# Shaping a minibinder against Paenibacillus dihydrofolate reductase

The binder covers a cleft in Paenibacillus dihydrofolate reductase, with an acidic helix along one edge, hydrophobic strand residues beneath, and a largely nonpolar helix and loop along the other edge. The binder itself has 65 residues in three helices. All structures and binding outcomes here come from computation rather than experiment.

Target sequence: MKFKDPSKRRVILFIAMSLDGYIADEQGSVEWLEQIEGEGDNGYNDFIEQVDTIFMGRHTYEVIQGFDMPFPYQDKQCYVFSRSSQQADEHVTPIQEELTSWVPQQLEQSGKHIWLMGGGQLVHEFLQHHWIDEMIITIAPVMLGSGIPLFREGFPTSSWIAQETRSYGQLVTLHYVKPDLLQSPAPDQQ

Starting binder: MSRRARYYRRIIRKLREGRPNNPLPRLMVLEHYARKEAEEEGESEEEKRLWAEVLEALREYIESQ

Backbone model:
Amino acid sequence: MKFKDPSKRRVILFIAMSLDGYIADEQGSVEWLEQIEGEGDNGYNDFIEQVDTIFMGRHTYEVIQGFDMPFPYQDKQCYVFSRSSQQADEHVTPIQEELTSWVPQQLEQSGKHIWLMGGGQLVHEFLQHHWIDEMIITIAPVMLGSGIPLFREGFPTSSWIAQETRSYGQLVTLHYVKPDLLQSPAPDQQ
Amino acid sequence: MSRRARYYRRIIRKLREGRPNNPLPRLMVLEHYARKEAEEEGESEEEKRLWAEVLEALREYIESQ
């Protein structure tokens, strides 16, 4: 696997889901995932070292605030996506302007990569605009049957190139990359 | 031991070993919903004690990152 420009800033969806495509059960719980035997940190440290920026939804941020604990990503630039007014705080910057102008500007800046943390509505919006460059999706061996989906209906069809499949105990991680970021294989006879 | 107590013990262990399966923000969402469920159903004294330990383990994990 070779990127055309390894230094280009990329938006990376890094997330886990059930085998049937849910990121949480109907109550929003992820207990089902924490019961699964993984291995080490399941690739987290290798991932997080590539990232200097986090895009998160408002609900995720509000849950973090509710714990009254040190913000867990103080060394990262964190942006919270919300349609409602919000004042910036010490750790996060709210985004209230039109995403179709703001997101491309972030991608033109130099730096490490961007973690698209979720939730599902933010992922859906990014898929609608083709703003996801890589997907690193960990699949747990659980069929939930219902819940909060990672992928909702209503975004354009797109094709992806598989880069790697790796097992961490009972967890399986798939790594997909947008084709236009990759060098073509050498033609003929290589 | 109740289902909730077993879950709290598991997540405490995973946090202290530095091996939660969810990235930290997702894990915090999980603990939020576990707490809401506990409030709706009523909690045993064991569950209250274990929840305090979950919070301590979570703080320790955050500080080790």
């Amino acid at each position: 696997m070779k990127f055309k420009d390894p230094s280009k800033r990329r938006v990376i969806l890094f997330i886990a889901m059930s085998l049937d495509g849910y990121i949480a059960d109907e109550q929003g719980s992820v207990e089902w995932l924490e019961q699964i035997e993984g291995e080490g940190d399941n690739g987290y440290n290798d991932f997080i070292e590539q990232v200097d920026t986090i895009f998160m939804g408002r609900h995720t941020y509000e849950v973090i605030q509710g714990f009254d604990m040190p913000f867990p990503y103080q060394d990262k630039q964190c942006y919270v996506f919300s349609r409602s007014s919000q004042q910036a705080d010490e750790h996060v910057t709210p985004i209230q302007e039109e995403l179709t102008s703001w997101v491309p500007q972030q991608l033109e800046q130099s730096g490490k990569h961007i973690w698209l943390m979720g939730g599902g509505q933010l992922v859906h919006e990014f898929l609608q605009h083709h703003w996801i460059d890589e997907m690193i999706i960990t699949i747990a061996p659980v069929m939930l049957g219902s819940g909060i989906p990672l992928f909702r209906e209503g975004f354009p069809t797109s094709s992806w190139i598989a880069q790697e499949t790796r097992s961490y105990g009972q967890l399986v991680t798939l790594h997909y990359v947008k084709p236009d970021l990759l060098q073509s294989p050498a033609p003929d006879q290589q | 031991m109740s289902r909730r107590a077993r879950y709290y013990r598991r997540i405490i262990r995973k946090l202290r070993e530095g091996r939660p399966n969810n990235p930290l923000p997702r894990l915090m969402v999980l603990e939020h919903y576990a707490r809401k469920e506990a409030e709706e159903e009523g909690e045993s004294e064991e569950e209250k004690r274990l929840w305090a330990e979950v919070l301590e383990a979570l703080r320790e994990y955050i500080e080790s990152q």

Each variant is compared with the working design, the best one so far. Swaps always refer to the binder.

## N22→A / L30→S

Q: Binder loop residue N22 touches target V30 and L33 and hydrogen-bonds to target E34, while binder L30, in helix 2, rests on target V30. Does N22→A / L30→S cost any predicted binding?

A: No, it gains a great deal and becomes the working design. Binder A22 keeps the backbone bond to target E34, binder S30 hydrogen-bonds to target S29 and the V30 backbone, and binder R26 gains a bond to target T60. Less crowding and better polar pairing may both contribute.

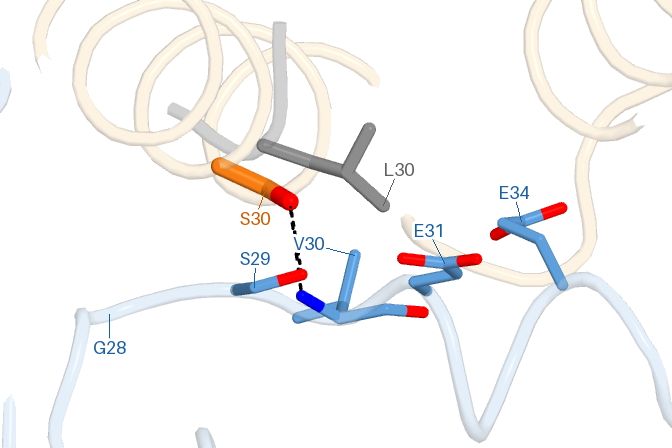
L30→S, with the old side chain gray, the new one orange and target residues, including S29 and V30, blue. These views use one predicted model apiece and draw its polar contacts as dashes; a bond that most other predictions lack is treated as absent in the text.

## P20→L

Q: Binder loop residue P20 only grazes target E34. Does P20→L make the modelled association less stable?

A: No, it becomes more stable, and the swap is kept. The new residue's backbone hydrogen-bonds to target N42. Removing proline's constraint probably lets the loop settle more comfortably.

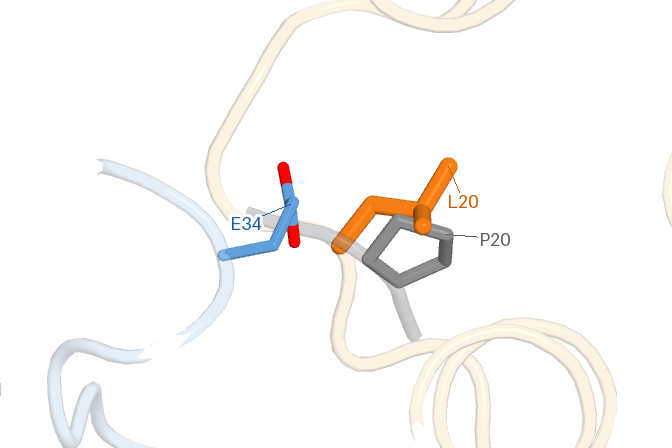
P20→L beside target E34.

## L20→W / P25→V

Q: Binder L20 bonds to target N42, and binder P25, early in helix 2, nestles against target I64, Y73 and M117. In predicted binding, is L20→W / P25→V an improvement or a regression?

A: A large regression. Binder W20 trades the bond for contact with target E34, while binder V25 loses target I64 but gains a backbone bond to target Y73. Binder N21 also loses target L33, suggesting that one or both swaps displace the loop.

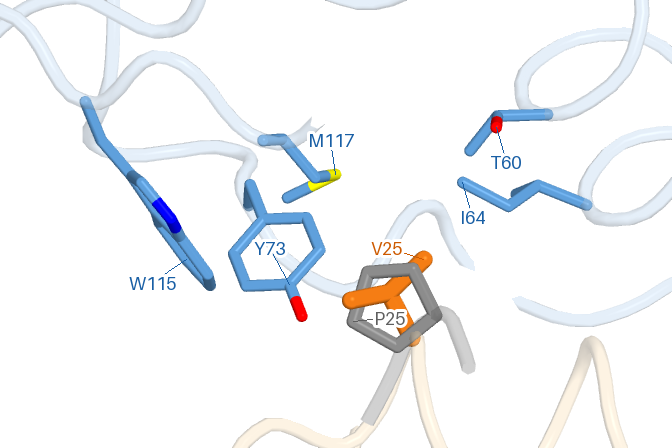
P25→V among target I64, Y73 and M117.

## N21→G / Y61→F

Q: Binder loop residue N21 hydrogen-bonds to target E34, N42 and the L33 and I36 backbones, and touches target L171. Binder Y61, in helix 3, skims target Y44. Does N21→G / Y61→F cost any predicted binding?

A: Yes, some binding is lost. Binder G21 keeps only the backbone bond to target E34, and binder F61 makes no lasting contact. Losing the asparagine's side-chain bonds is the likelier cause.

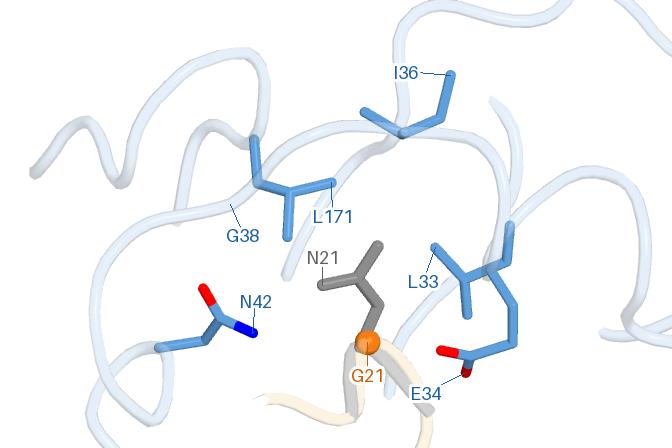
N21→G near target L33, I36, N42 and L171.

## R10→K / I11→V

Q: In helix 1, binder R10 and I11 lie against target Q35 and E34, respectively. Does R10→K / I11→V make the modelled association less stable?

A: No, stability is about the same, and the working design stays. Binder K10 adds a hydrogen bond to target Q35, while the shorter V11 loses steady contact. These changes may be minor or may cancel.

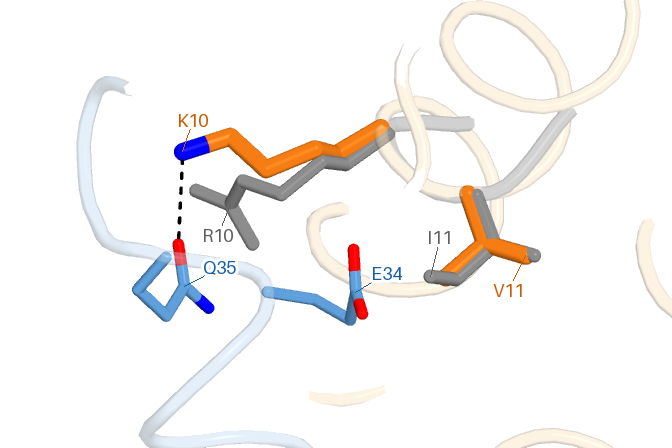
R10→K / I11→V beside target E34 and Q35.

## I62→R

Q: Binder I62, in helix 3, sits against target M69, P70 and P72. In predicted binding, is I62→R an improvement or a regression?

A: A large regression. Arginine hydrogen-bonds to target Q74 and the F71 backbone but leaves target M69 and P72. The binder's bonds to target N42 and T60 also disappear. New polar contacts apparently cannot replace the compact hydrophobic fit.

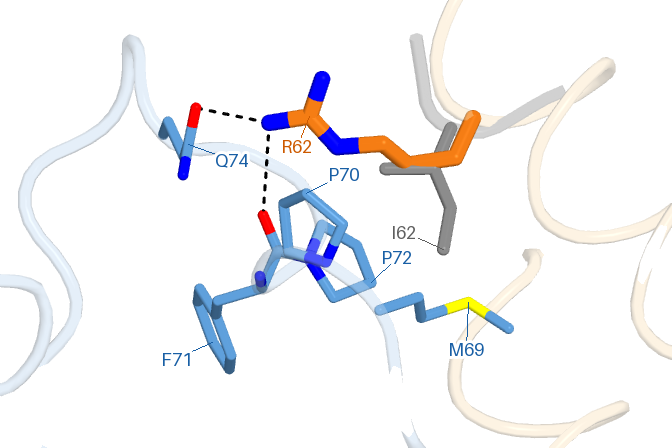
I62→R with target M69, P70, F71, P72 and Q74.

## L24→G / M28→S

Q: In helix 2, binder L24 meets target P72, and binder M28 meets target I64 and F67. Does L24→G / M28→S cost any predicted binding?

A: Yes, a great deal. Binder G24 loses target P72, binder S28 keeps only target F67, and helix 3 sheds contacts too. Both swaps remove hydrophobic surface, and glycine may also loosen the helix.

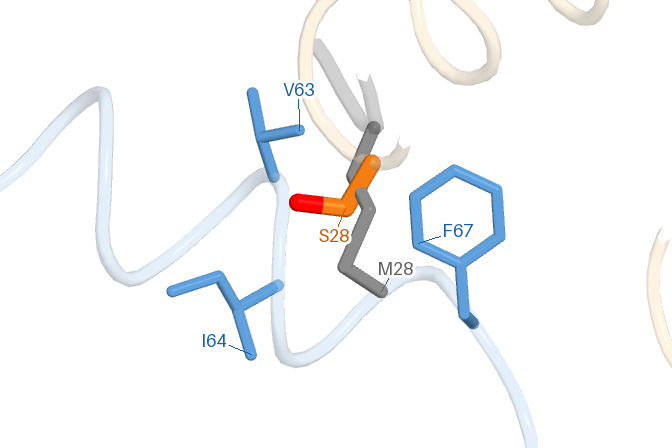
M28→S facing target V63, I64 and F67.

## M28→I / L58→M

Q: Binder M28 touches target I64 and F67, while binder L58, in helix 3, touches target F67 and M69. Does M28→I / L58→M make the modelled association less stable?

A: No, stability is about the same, and neither swap is kept. Both new residues retain those partners, although binder L24 loses target P72. This patch seems to accept hydrophobic side chains of similar size.

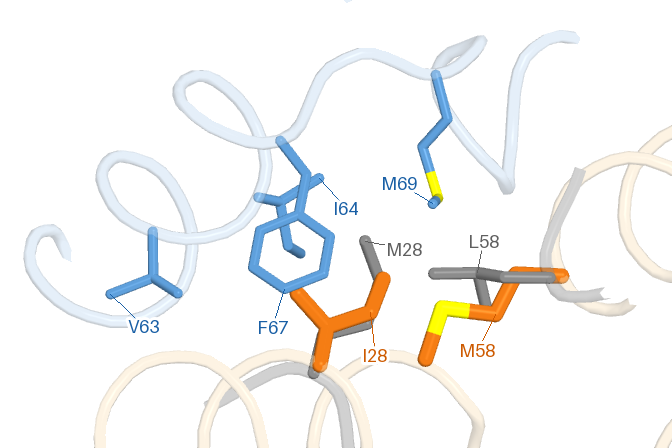
M28→I / L58→M against target I64, F67 and M69.

## R19→L / N21→L

Q: Binder loop residue R19 brushes target E34, G40 and N42, while binder N21's side chain bonds to target L33, I36 and N42. In predicted binding, is R19→L / N21→L an improvement or a regression?

A: A regression. Binder L19 rests on target G40. Binder L21 fills the asparagine's site but cannot form its side-chain hydrogen bonds, which suggests that filling the space is not enough.

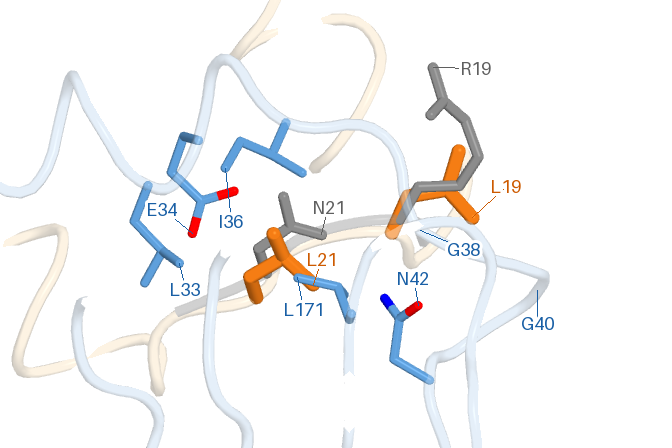
R19→L / N21→L near target L33, I36, G40 and N42.

## M28→Y

Q: Binder M28 lies against target I64 and F67. Does M28→Y cost any predicted binding?

A: Yes, some binding is lost. Tyrosine keeps both partners, but binder L58 loses target F67 and binder I62 loses target M69. The rigid ring may nudge helix 3 away.

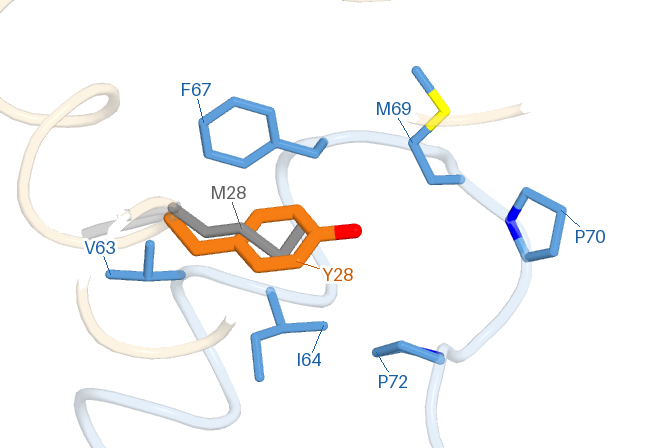
M28→Y near target I64, F67 and M69.

## A22→K

Q: Binder A22 holds target E34 through a backbone hydrogen bond. Does A22→K make the modelled association less stable?

A: Yes, much less stable. Lysine keeps that bond, touches target V30 and L33, and bonds to the target I23 backbone. Burying a long, charged side chain among nonpolar residues probably outweighs the added contacts.

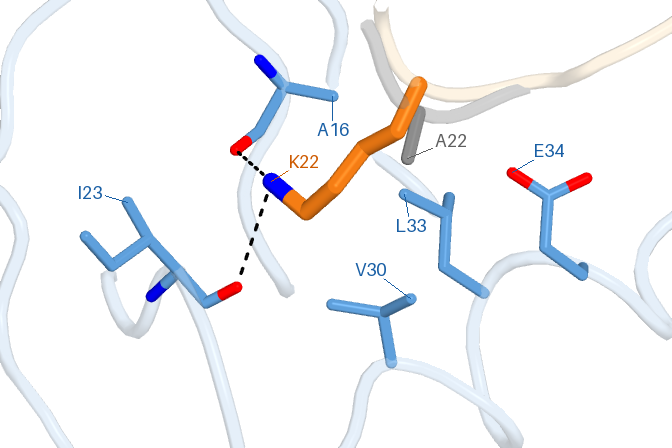
A22→K among target I23, V30, L33 and E34.

## Q65→I

Q: The binder's C-terminal Q65 only grazes target Y44. In predicted binding, is Q65→I an improvement or a regression?

A: Neither; it performs on par and is not kept. Isoleucine merely brushes target Y44, P72 and Y73, so this position seems peripheral.

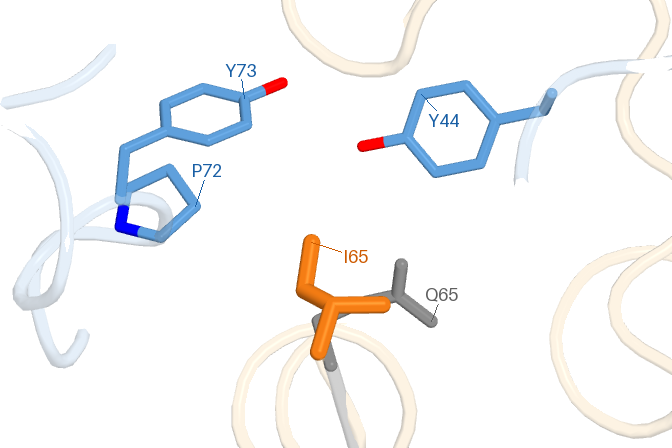
Q65→I near target Y44, P72 and Y73.

## V29→L / E31→L

Q: In helix 2, binder V29 contacts target T60 and V63, and binder E31 skims target F67. Does V29→L / E31→L cost any predicted binding?

A: No, it gains binding and becomes the working design. The leucines keep the same partners, while elsewhere binder R10 reaches target E34 and binder P23 reaches target F14. The local contacts do not explain the gain, though fuller packing or leucine's preference for helices might.

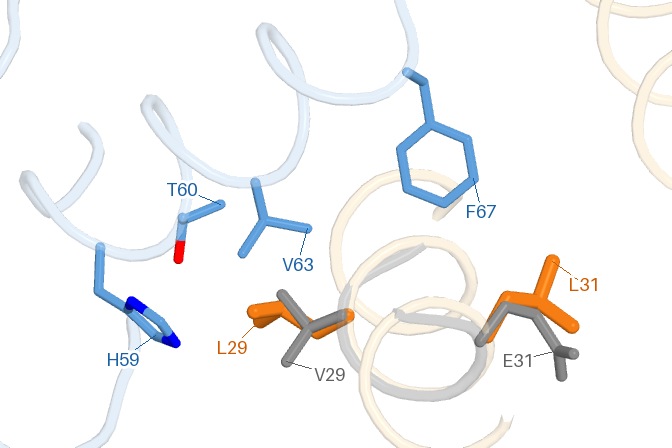
V29→L / E31→L beside target T60, V63 and F67.

## Y7→R / N21→G

Q: Binder Y7, in helix 1, leans on target E31, and binder N21 bonds to target L33, E34, I36 and N42. Does Y7→R / N21→G make the modelled association less stable?

A: Yes, it becomes less stable. Binder R7 gains a salt bridge to target E34, but binder K14 and A22 lose their salt bridge and backbone bond to it, respectively. Binder G21 makes only glancing contact, probably leaving the loop poorly anchored.

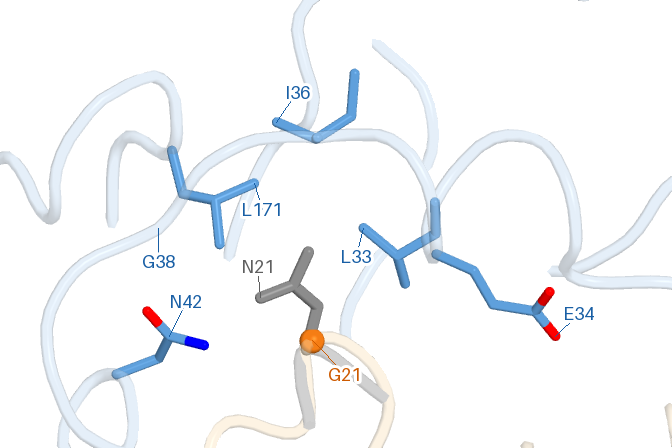
N21→G with target L33, E34, I36 and N42.

## R59→K

Q: Binder R59, in helix 3, bonds to the target D68 backbone and touches target M69. In predicted binding, is R59→K an improvement or a regression?

A: Neither; it performs on par, and the working design stays. Lysine keeps the contact with target M69 but drops the hydrogen bond, which therefore appears dispensable.

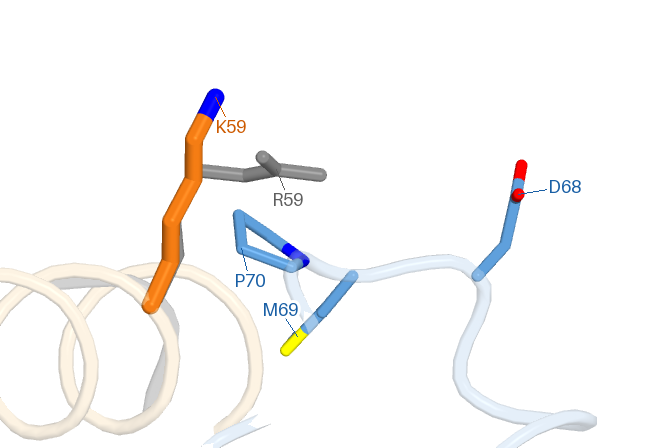
R59→K beside target D68, M69 and P70.

## L20→F / L55→K

Q: Binder L20 bonds to target N42, and binder L55, in helix 3, covers target F67 and M69. Does L20→F / L55→K cost any predicted binding?

A: No, binding holds, though neither swap is kept. Binder F20 loses the bond, and binder K55 retains only target M69. Avoiding proline at binder position 20 may matter more than that bond, and lysine's hydrocarbon stem may partly stand in for leucine.

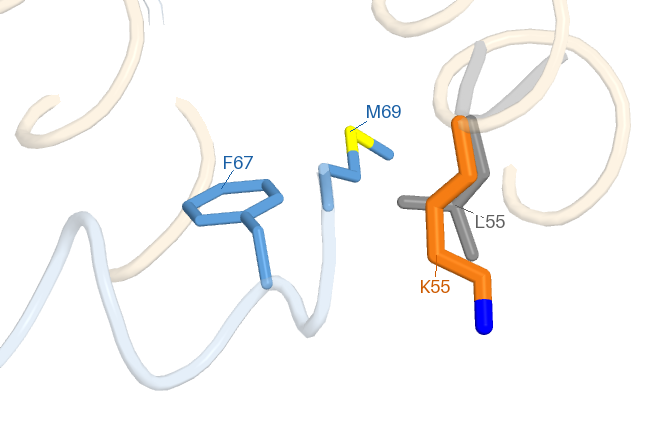
L55→K against target F67 and M69.

## N21→R

Q: Binder N21's amide bonds to target N42 and the L33 and I36 backbones. Does N21→R make the modelled association less stable?

A: Yes, far less stable. Arginine still bonds to target I36 but loses the bonds to target L33 and N42 and the contact with target L171. It is probably too long for a site that suits a short amide.

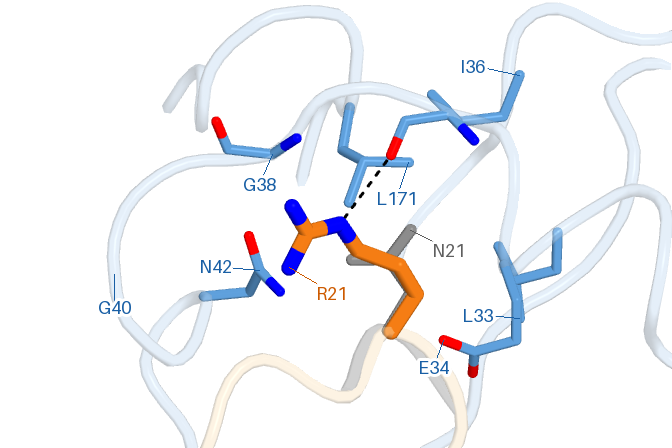
N21→R among target L33, I36, N42 and L171.

## Y7→H / N21→G

Q: Binder Y7 touches target E31, and binder N21 bonds to target L33, E34, I36 and N42. In predicted binding, is Y7→H / N21→G an improvement or a regression?

A: A regression. Binder H7 preserves the contact with target E31, but binder G21 keeps only its backbone bond to target E34. Every variant lacking the asparagine fares worse, which points to its loss as the likely cause.

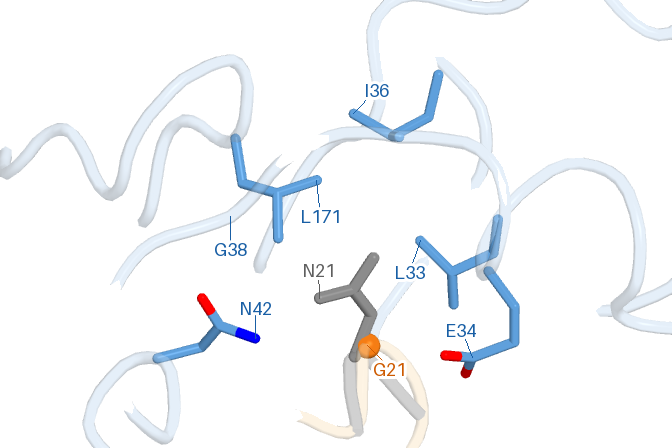
N21→G beside target L33, E34, I36 and N42.

## What this target wants

The best design carries P20→L / N22→A / V29→L / L30→S / E31→L and is predicted to bind far better than the start, with a confidently modelled interface.

Final binder: MSRRARYYRRIIRKLREGRLNAPLPRLMLSLHYARKEAEEEGESEEEKRLWAEVLEALREYIESQ

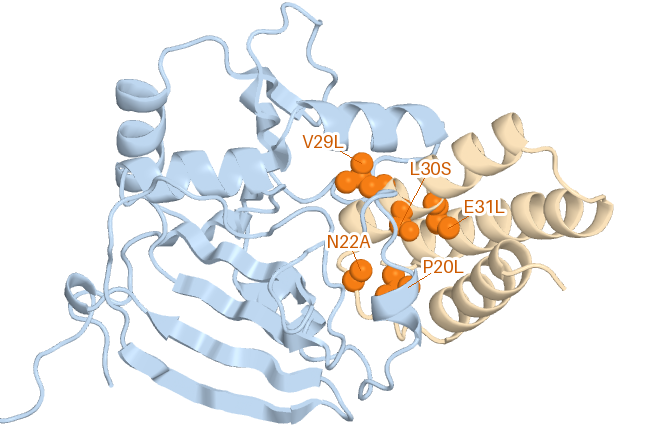
The final complex, with the target pale blue, the binder pale orange and side chains that differ from the start as orange spheres.

The predictions favor a closely fitted binder loop, with asparagine at 21 for its hydrogen bonds, a small residue at 22, and leucine over proline at 20. Serine at binder position 30 offers polar partners to target S29 and V30, and leucines suit binder positions 29 and 31, although none of these three is tested alone.

Against target I64, F67, M69 and P72, the predictions favor medium-sized hydrophobic side chains at binder positions 24, 28, 58 and 62, with proline retained at 25. Binder positions 10, 11, 55, 59 and 65 appear more tolerant. The changes to avoid are replacing binder N21, placing long, charged residues at 22 or 62, putting tyrosine at 28, and shrinking 24 and 28 together.